The target is elongation factor P hydroxylase: MTHQYQQLIELFHQCFYHDYKTRLVAGTDEPYYQPAQTQPAQTQPAQTQPAHTPEDDHQIVFAHGFFASALHEIAHWCIAGEQRRQQFDYGYWYEPDGRSAAQQAEFEHVERKPQALEWLFSLCAGVPFQVSVDNLGGIEVSRNEFTKAVQEQLHHYIINGLPTRAEAFARALADYYQQPWPASTITTWDNI

The starting nanobody, numbered sequentially along its chain: QVQLVETGGGSVQAGDSLTLSCAASERISSFSTIGWYRQVPGKEREPVAALLRRTGRKNYADSVEGRFTISRDNAKNTMYLRMSSLKPEDTAVYYCAAFRRITVPDVLEYWGQGTQVTVSS

Here is the predicted structure of the unmutated complex.
């Protein structure tokens, strides 16, 4: 089955647009989250009501053309609470010359949950997954140890329950891409 | 006036490896995104790999995940695409690209002239 990000956009909107007024949008550069900037159109007088505009919706903007970038940003969105979804979010600040050991530890701490959900989405879509942990020019990192931490977090989610939006989206992916629900296939450490 | 110059393209056999290089006329670290795209004649240009400055995240097309690696060398002002386990389907003109954010959502795009990669079965 071909994996086109346009299909992810459609699936996301089918799952969430009605309830969250949130669109998934391909960007041309770094991803971000832009909350809605105007009041909903239905609050304006009918005779002066403008056509719906992108500013009326919350937007998840992923790195243009990358299926995995869309999954990553959706994973972060699924964890973000209602108050966070009312705020612009450009992500963590990057250190130009690499992250220190303390900064790398914090990055790995905050990324564990979203990357576990991204892994789940990847399994449900039938695409490969690798963790995102590289420290460009800074302290050397253990990809294997971070992968184990992310796997344990995914295990925890499968056993104890997924965030509501994450489960809804993962099930929509598995249904569309005809993949088995991954609980039994992700119990092995060797499936990275 | 950003200039990007690709080198390293060529003809190889299926299963071979090849590394593309892209020298930039400005510091690689000054761009918000650097990446590689490819185009098969008669089709639209598609993303292959990108490196995001803000997070350090590397993105790959699912068709190349696990086989291709994007990297950079700030001292040499060069980005790379290491391609391993090449397949005939990887045959394309490969372009390096760099992006500079002006504002959200406005971005300047810079493109190389392309280098041909041909993979024979």
């Amino acid at each position: 089955m071909t994996h086109q990000y346009q299909q992810l956009i459609e699936l996301f909107h089918q799952c969430f647009y009605h309830d969250y007024k949130t669109r998934l949008v391909a960007g041309t550069d770094e991803p971000y989250y832009q909350p809605a900037q105007t009041q909903p159109a239905q609050t304006q007088p009918a005779q002066t009501q403008p056509a719906h505009t992108p500013e009326d919706d919350h937007q998840i903007v992923f790195a243009h053309g990358f299926f995995a970038s869309a999954l990553h940003e959706i994973a972060h969105w699924c964890i973000a609470g209602e108050q966070r979804r009312q705020q612009f979010d450009y992500g963590y600040w990057y250190e130009p010359d690499g992250r220190s050991a303390a900064q790398q530890a914090e990055f790995e701490h905050v990324e564990r949950k979203p990357q576990a959900l991204e892994w789940l989405f990847s399994l449900c879509a039938g695409v490969p997954f690798q963790v995102s942990v590289d420290n460009l020019g800074g302290i050397e990192v253990s990809r294997n140890e971070f992968t184990k931490a992310v796997q344990e977090q995914l295990h925890h989610y499968i056993i104890n329950g997924l965030p509501t939006r994450a489960e809804a989206f993962a099930r929509a992916l598995a249904d569309y891409y005809q993949q088995p629900w991954p609980a039994s296939t992700i119990t092995t450490w060797d499936n990275i | 006036q950003v200039q990007l110059v690709e080198t390293g393209g060529g003809s190889v056999q299926a299963g071979d490896s090849l590394t593309l290089s892209c020298a930039a006329s400005e510091r690689i670290s000054s761009f918000s995104t650097i990446g590689w795209y490819r185009q098969v004649p008669g089709k639209e240009r598609e993303p292959v790999a990108a490196l995001l400055r803000r997070t350090g995240r590397k993105n790959y097309a699912d068709s190349v995940e696990g086989r291709f690696t994007i990297s950079r060398d700030n001292a040499k002002n060069t980005m790379y695409l290491r391609m391993s386990s090449l397949k005939p389907e990887d045959t394309a003109v490969y372009y390096c690209a760099a992006f500079r954010r002006i504002t959200v959502p406005d971005v300047l795009e810079y493109w190389g002239q392309g280098t041909q990669v041909t993979v024979s079965s």

Every structure and binding effect here comes from a prediction model, so take each as an informed guess rather than a measurement.

## Design 1: Ser32→Ala/Arg53→Ser

In the binder's CDR1, Ser32 hydrogen-bonds to target Asp29 and rests against Glu30. In CDR2, Arg53 makes a backbone hydrogen bond with target Glu30 and leans on Tyr94. Replacing both is predicted to impair binding. The packing survives, but both hydrogen bonds vanish, as does binder Thr33's bond to Asp29. A looser hold on this acidic loop probably outweighs the contacts gained elsewhere.

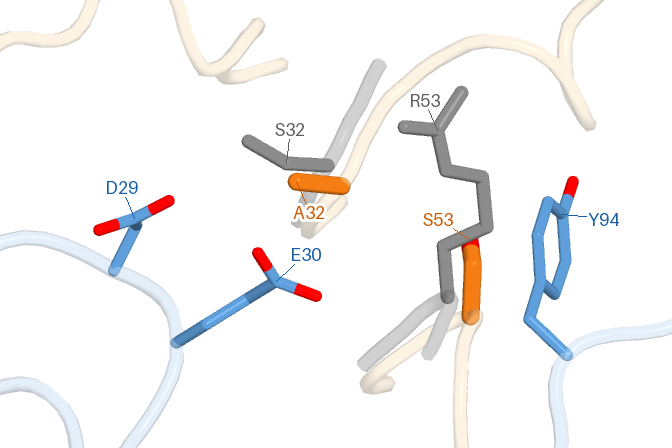
Ser32→Ala/Arg53→Ser beside target Asp29, Glu30 and Tyr94, with old side chains gray, new ones orange and target residues blue. These views use one predicted model apiece and draw its polar contacts as dashes; the text follows the consensus of the predictions, so the two can differ.

## Design 2: Ser32→Glu/Gly56→Asp

Again we replace Ser32, the partner of target Asp29, now along with CDR2's Gly56, which grazes target Leu136. The pair ranks far lower, and the model cannot place the binder reliably. Glutamate may be too large and too negative beside Asp29 and Glu30, though either substitution could be responsible.

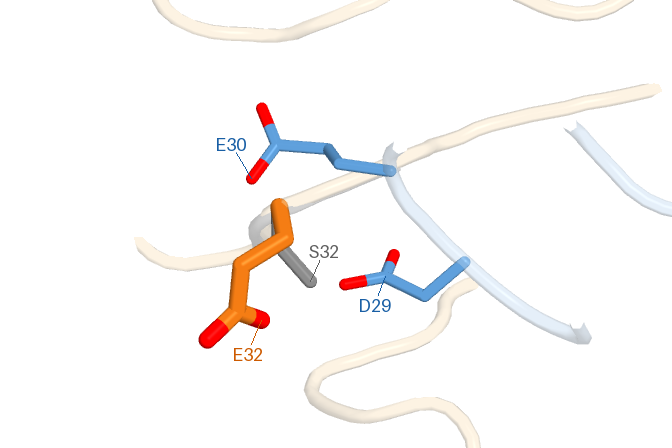
Ser32→Glu near target Asp29 and Glu30, overlaid on the lead's pose.

## Design 3: Ile28→Val

Ile28, in CDR1, has no lasting contact with the target. Shortening it leaves the ranking essentially unchanged. Valine makes no steady contact either, and we keep the starting design.

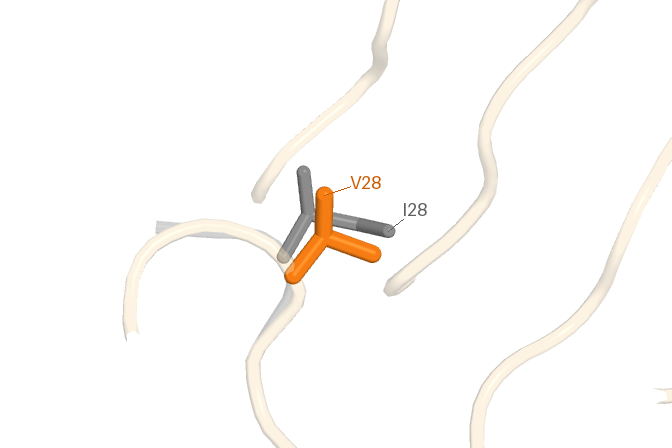
Ile28→Val, with no target residue close enough to draw.

## Design 4: Leu51→Tyr

Leu51 of CDR2 lies against target Leu136. With tyrosine here, the design performs about equally in silico and is not adopted. The Leu136 contact disappears, while binder Tyr37 meets target His64 and binder Arg72 pairs with Asp97, so gains and losses may cancel.

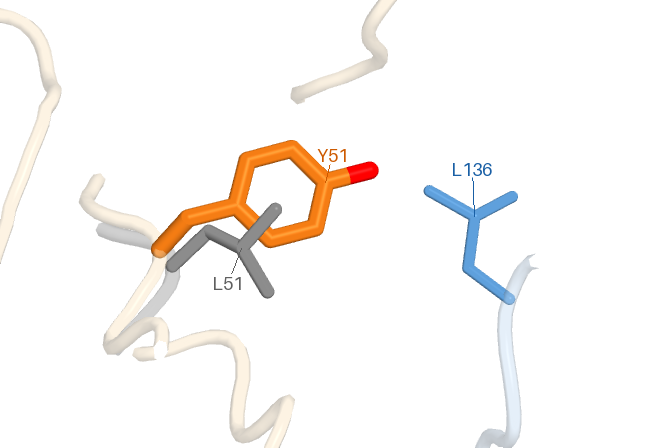
Leu51→Tyr beside target Leu136.

## Design 5: Leu51→Ile/Thr55→Ser

Now Leu51, the neighbor of target Leu136, changes together with Thr55, a CDR2 residue that brushes target Arg99 and Phe107. The calculation favors this combination, which becomes the current lead. Ile51 only skims Leu136, and Ser55 only skims Arg99. These faint contacts don't explain the gain, and we cannot credit either substitution alone.

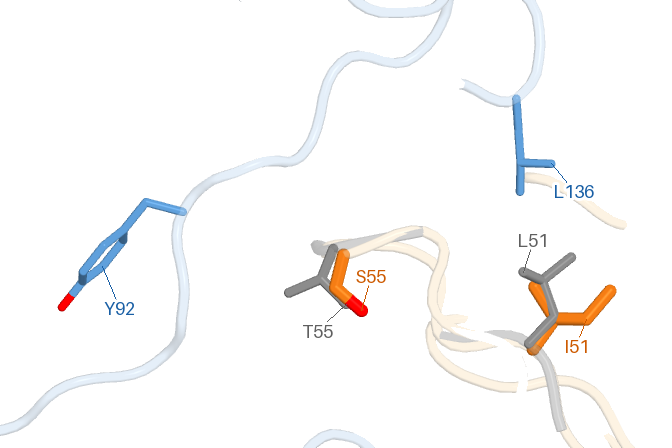
Leu51→Ile/Thr55→Ser with target Tyr92 and Leu136.

## Design 6: Val104→Pro

Over in CDR3, Val104 nestles against the target's aromatic Tyr32 and Phe88. Proline underperforms in silico. It keeps both contacts and even reaches Tyr90, so lost packing is not the explanation. Perhaps its ring constrains the loop unfavorably.

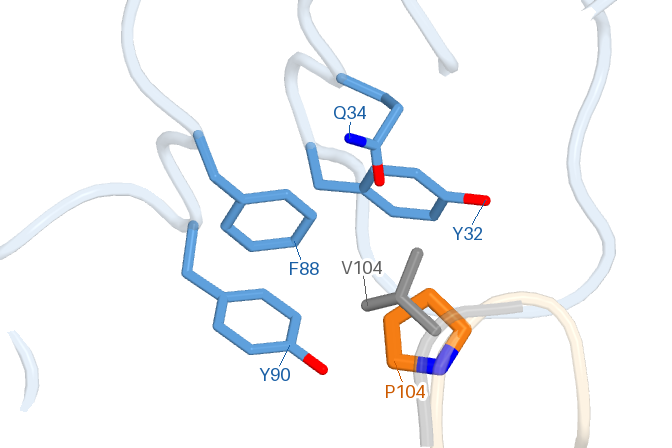
Val104→Pro among target Tyr32, Gln34, Phe88 and Tyr90.

## Design 7: Arg54→Asp

Arg54 of CDR2 lies against target Glu30, Tyr90 and Tyr94, with hydrogen bonds to Glu30 and the backbone of Gly91. Aspartate is predicted to diminish binding sharply, and no dependable complex emerges. A short, negative side chain presumably cannot replace arginine's reach along the aromatic rings, and it may repel Glu30.

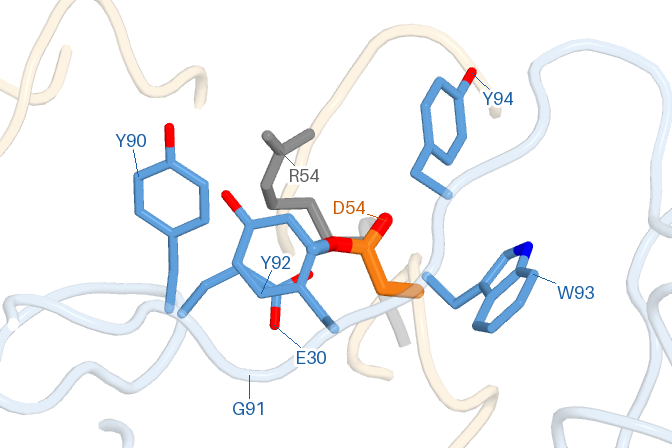
Arg54→Asp with target Glu30 and the stretch from Tyr90 to Tyr94.

## Design 8: Ser32→Pro/Arg57→Gly

Ser32 bonds to target Asp29, while CDR2's Arg57 forms a salt bridge with target Glu118 and hydrogen bonds with His72 and the Ala68 backbone. The calculation strongly disfavors replacing the two, leaving the binder's placement uncertain. Neither proline nor glycine has a polar side chain to supply those bonds, but we cannot apportion the loss.

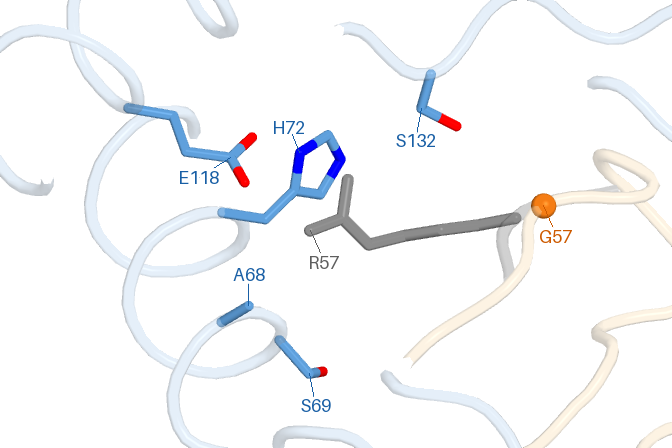
Arg57→Gly, overlaid on the lead's pose, near target Ala68, Ser69, His72, Glu118 and Ser132.

## Design 9: Ser29→Arg/Lys58→Asn

The binder's Ser29, in CDR1, makes no consistent contact, and Lys58, in CDR2, just reaches target Asp134. This design ranks lower than the current lead. Arg29 merely brushes target Pro96 and Asp97, Asn58 loses touch, and binder Arg57 gains a hydrogen bond to Ser132. Removing a positive charge near Asp134 might matter, but the contacts offer little explanation.

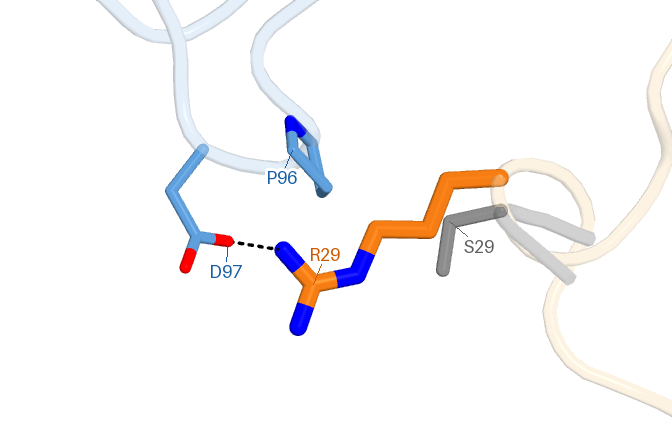
Ser29→Arg near target Pro96 and Asp97.

## Design 10: Arg57→Lys/Glu109→Ile

We return to Arg57, with its bonds to target Ala68, His72 and Glu118, and also change CDR3's Glu109, which grazes target Thr28. The design underperforms by a wide margin in silico. Lysine retains the Glu118 salt bridge and bonds to Ser132, but gives up the hydrogen bonds to Ala68 and His72. Ile109 has no steady contact. Arginine's branched tip may offer something charge alone cannot, although the second substitution clouds that inference.

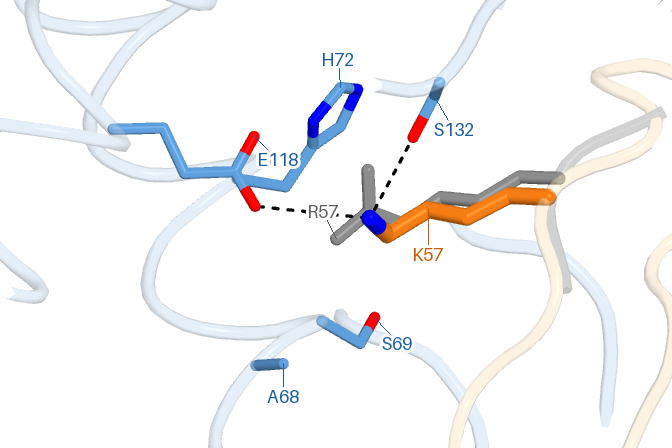
Arg57→Lys among target Ala68, Ser69, His72, Glu118 and Ser132.

## Design 11: Ser29→Val

This time the binder's Ser29, which has no regular partner, changes alone. Predicted binding stays about level, and the current lead stands. Valine also remains clear of the target, suggesting that this position contributes little.

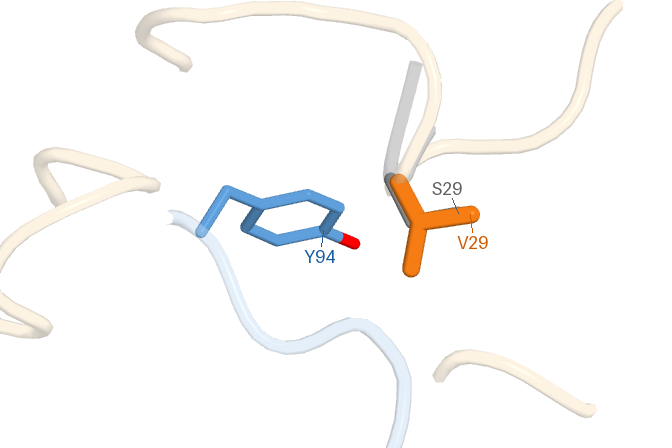
Ser29→Val near target Tyr94.

## Design 12: Phe99→Ser

Phe99 of CDR3 sits against target His64. Serine ranks much lower, with no trustworthy binding arrangement. The large ring probably fills space against the histidine, and may support CDR3, in ways a small polar residue cannot.

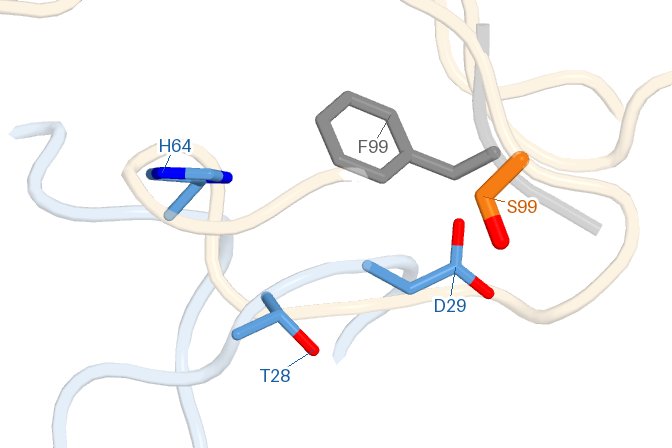
Phe99→Ser, overlaid on the lead's pose, near target Thr28, Asp29 and His64.

## Design 13: Thr33→Ser

Thr33, in CDR1, hydrogen-bonds to target Asp29 through both backbone and side chain. Serine is predicted to boost binding, and we carry it forward. It preserves those bonds and adds one to target His64, while binder Ala50 meets His64 and Phe99 meets Asp29. Dropping the methyl group likely lets the hydroxyl serve both partners and the surfaces settle closer.

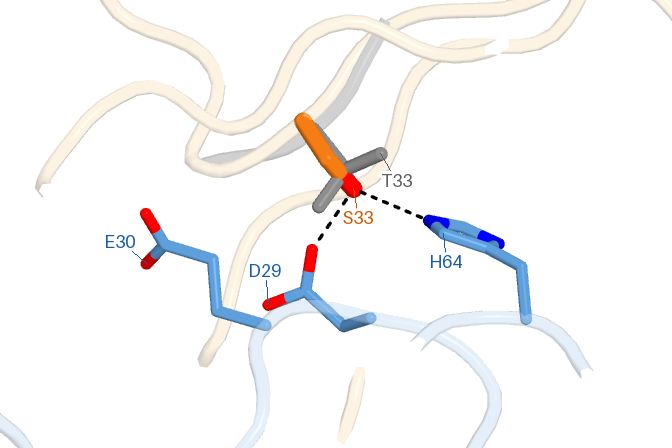
Thr33→Ser with target Asp29, Glu30 and His64.

## Design 14: Ser32→Lys

Here Ser32, still bonded to target Asp29 and touching Glu30, is the only residue replaced. Lysine is heavily disfavored by the calculation, and the model finds no convincing fit. Its charge should suit these acidic neighbors, so size and geometry are likelier problems. Together with the earlier paired substitutions, this suggests a site for a small hydrogen-bond donor.

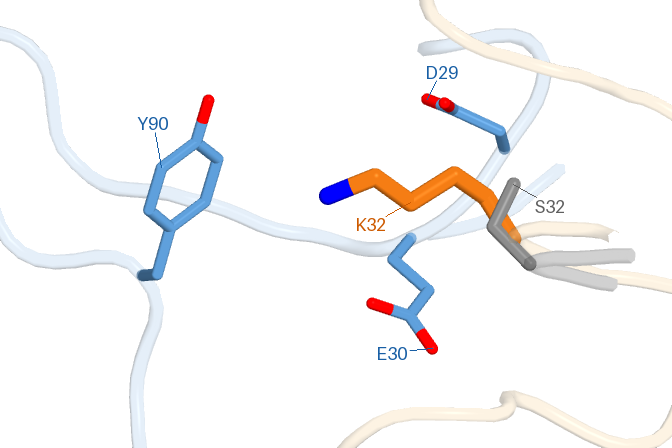
Ser32→Lys beside target Asp29, Glu30 and Tyr90.

## Design 15: Ser55→Asp

In the current lead, Ser55 lightly touches target Glu30, Arg99, Phe107 and Asp134. Aspartate outperforms it in silico and is kept. Asp55 settles against target Trp93. Next door, binder Arg54 gives up its Gly91 hydrogen bond and Tyr94 packing, but gains a salt bridge with Glu73 and contacts with Pro31 and Tyr92. The benefit may come partly from repositioning that arginine.

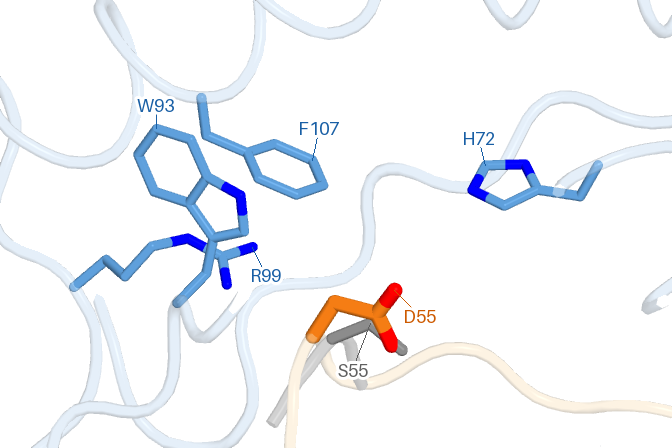
Ser55→Asp among target His72, Trp93, Arg99 and Phe107.

## What this target wants

The best design carries Thr33→Ser/Leu51→Ile/Thr55→Asp and ranks far higher than the start, with a confidently predicted interface: QVQLVETGGGSVQAGDSLTLSCAASERISSFSSIGWYRQVPGKEREPVAAILRRDGRKNYADSVEGRFTISRDNAKNTMYLRMSSLKPEDTAVYYCAAFRRITVPDVLEYWGQGTQVTVSS

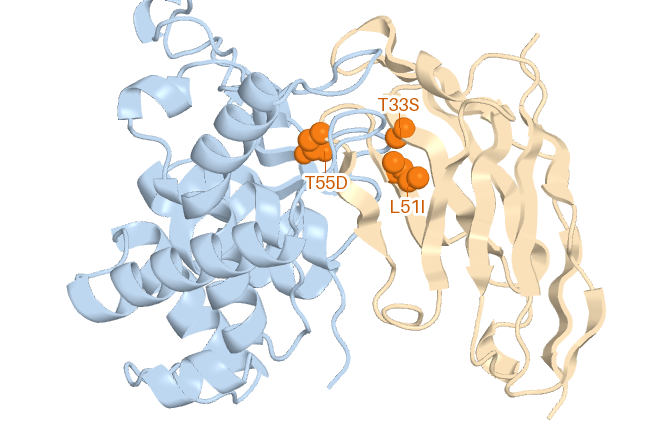
The final complex, with the target pale blue, the binder pale orange and side chains that differ from the start as orange spheres.

At the target's acidic Asp29 and Glu30, the predictions favor small hydroxyl side chains at binder positions 32 and 33, with Ser33 also reaching His64. Binder Arg101, never varied, adds a salt bridge to Asp29.

In CDR2, they favor arginine at 54, lying along the target's Tyr90 loop and pairing with Glu73, and aspartate at 55 against Trp93. Arginine also appears preferred at 57, linking Ala68, His72 and Glu118, though it was never changed alone. In CDR3, they favor phenylalanine at 99 against target His64, and valine at 104 against target Tyr32, Phe88 and Tyr90.

Binder positions 28, 29 and 51 tolerate some variation. The calculations argue against a long side chain at 32, an acid at 54, a small polar residue at 99 and proline at 104. Throughout, a suitable charge seems to help only when the side chain also fits.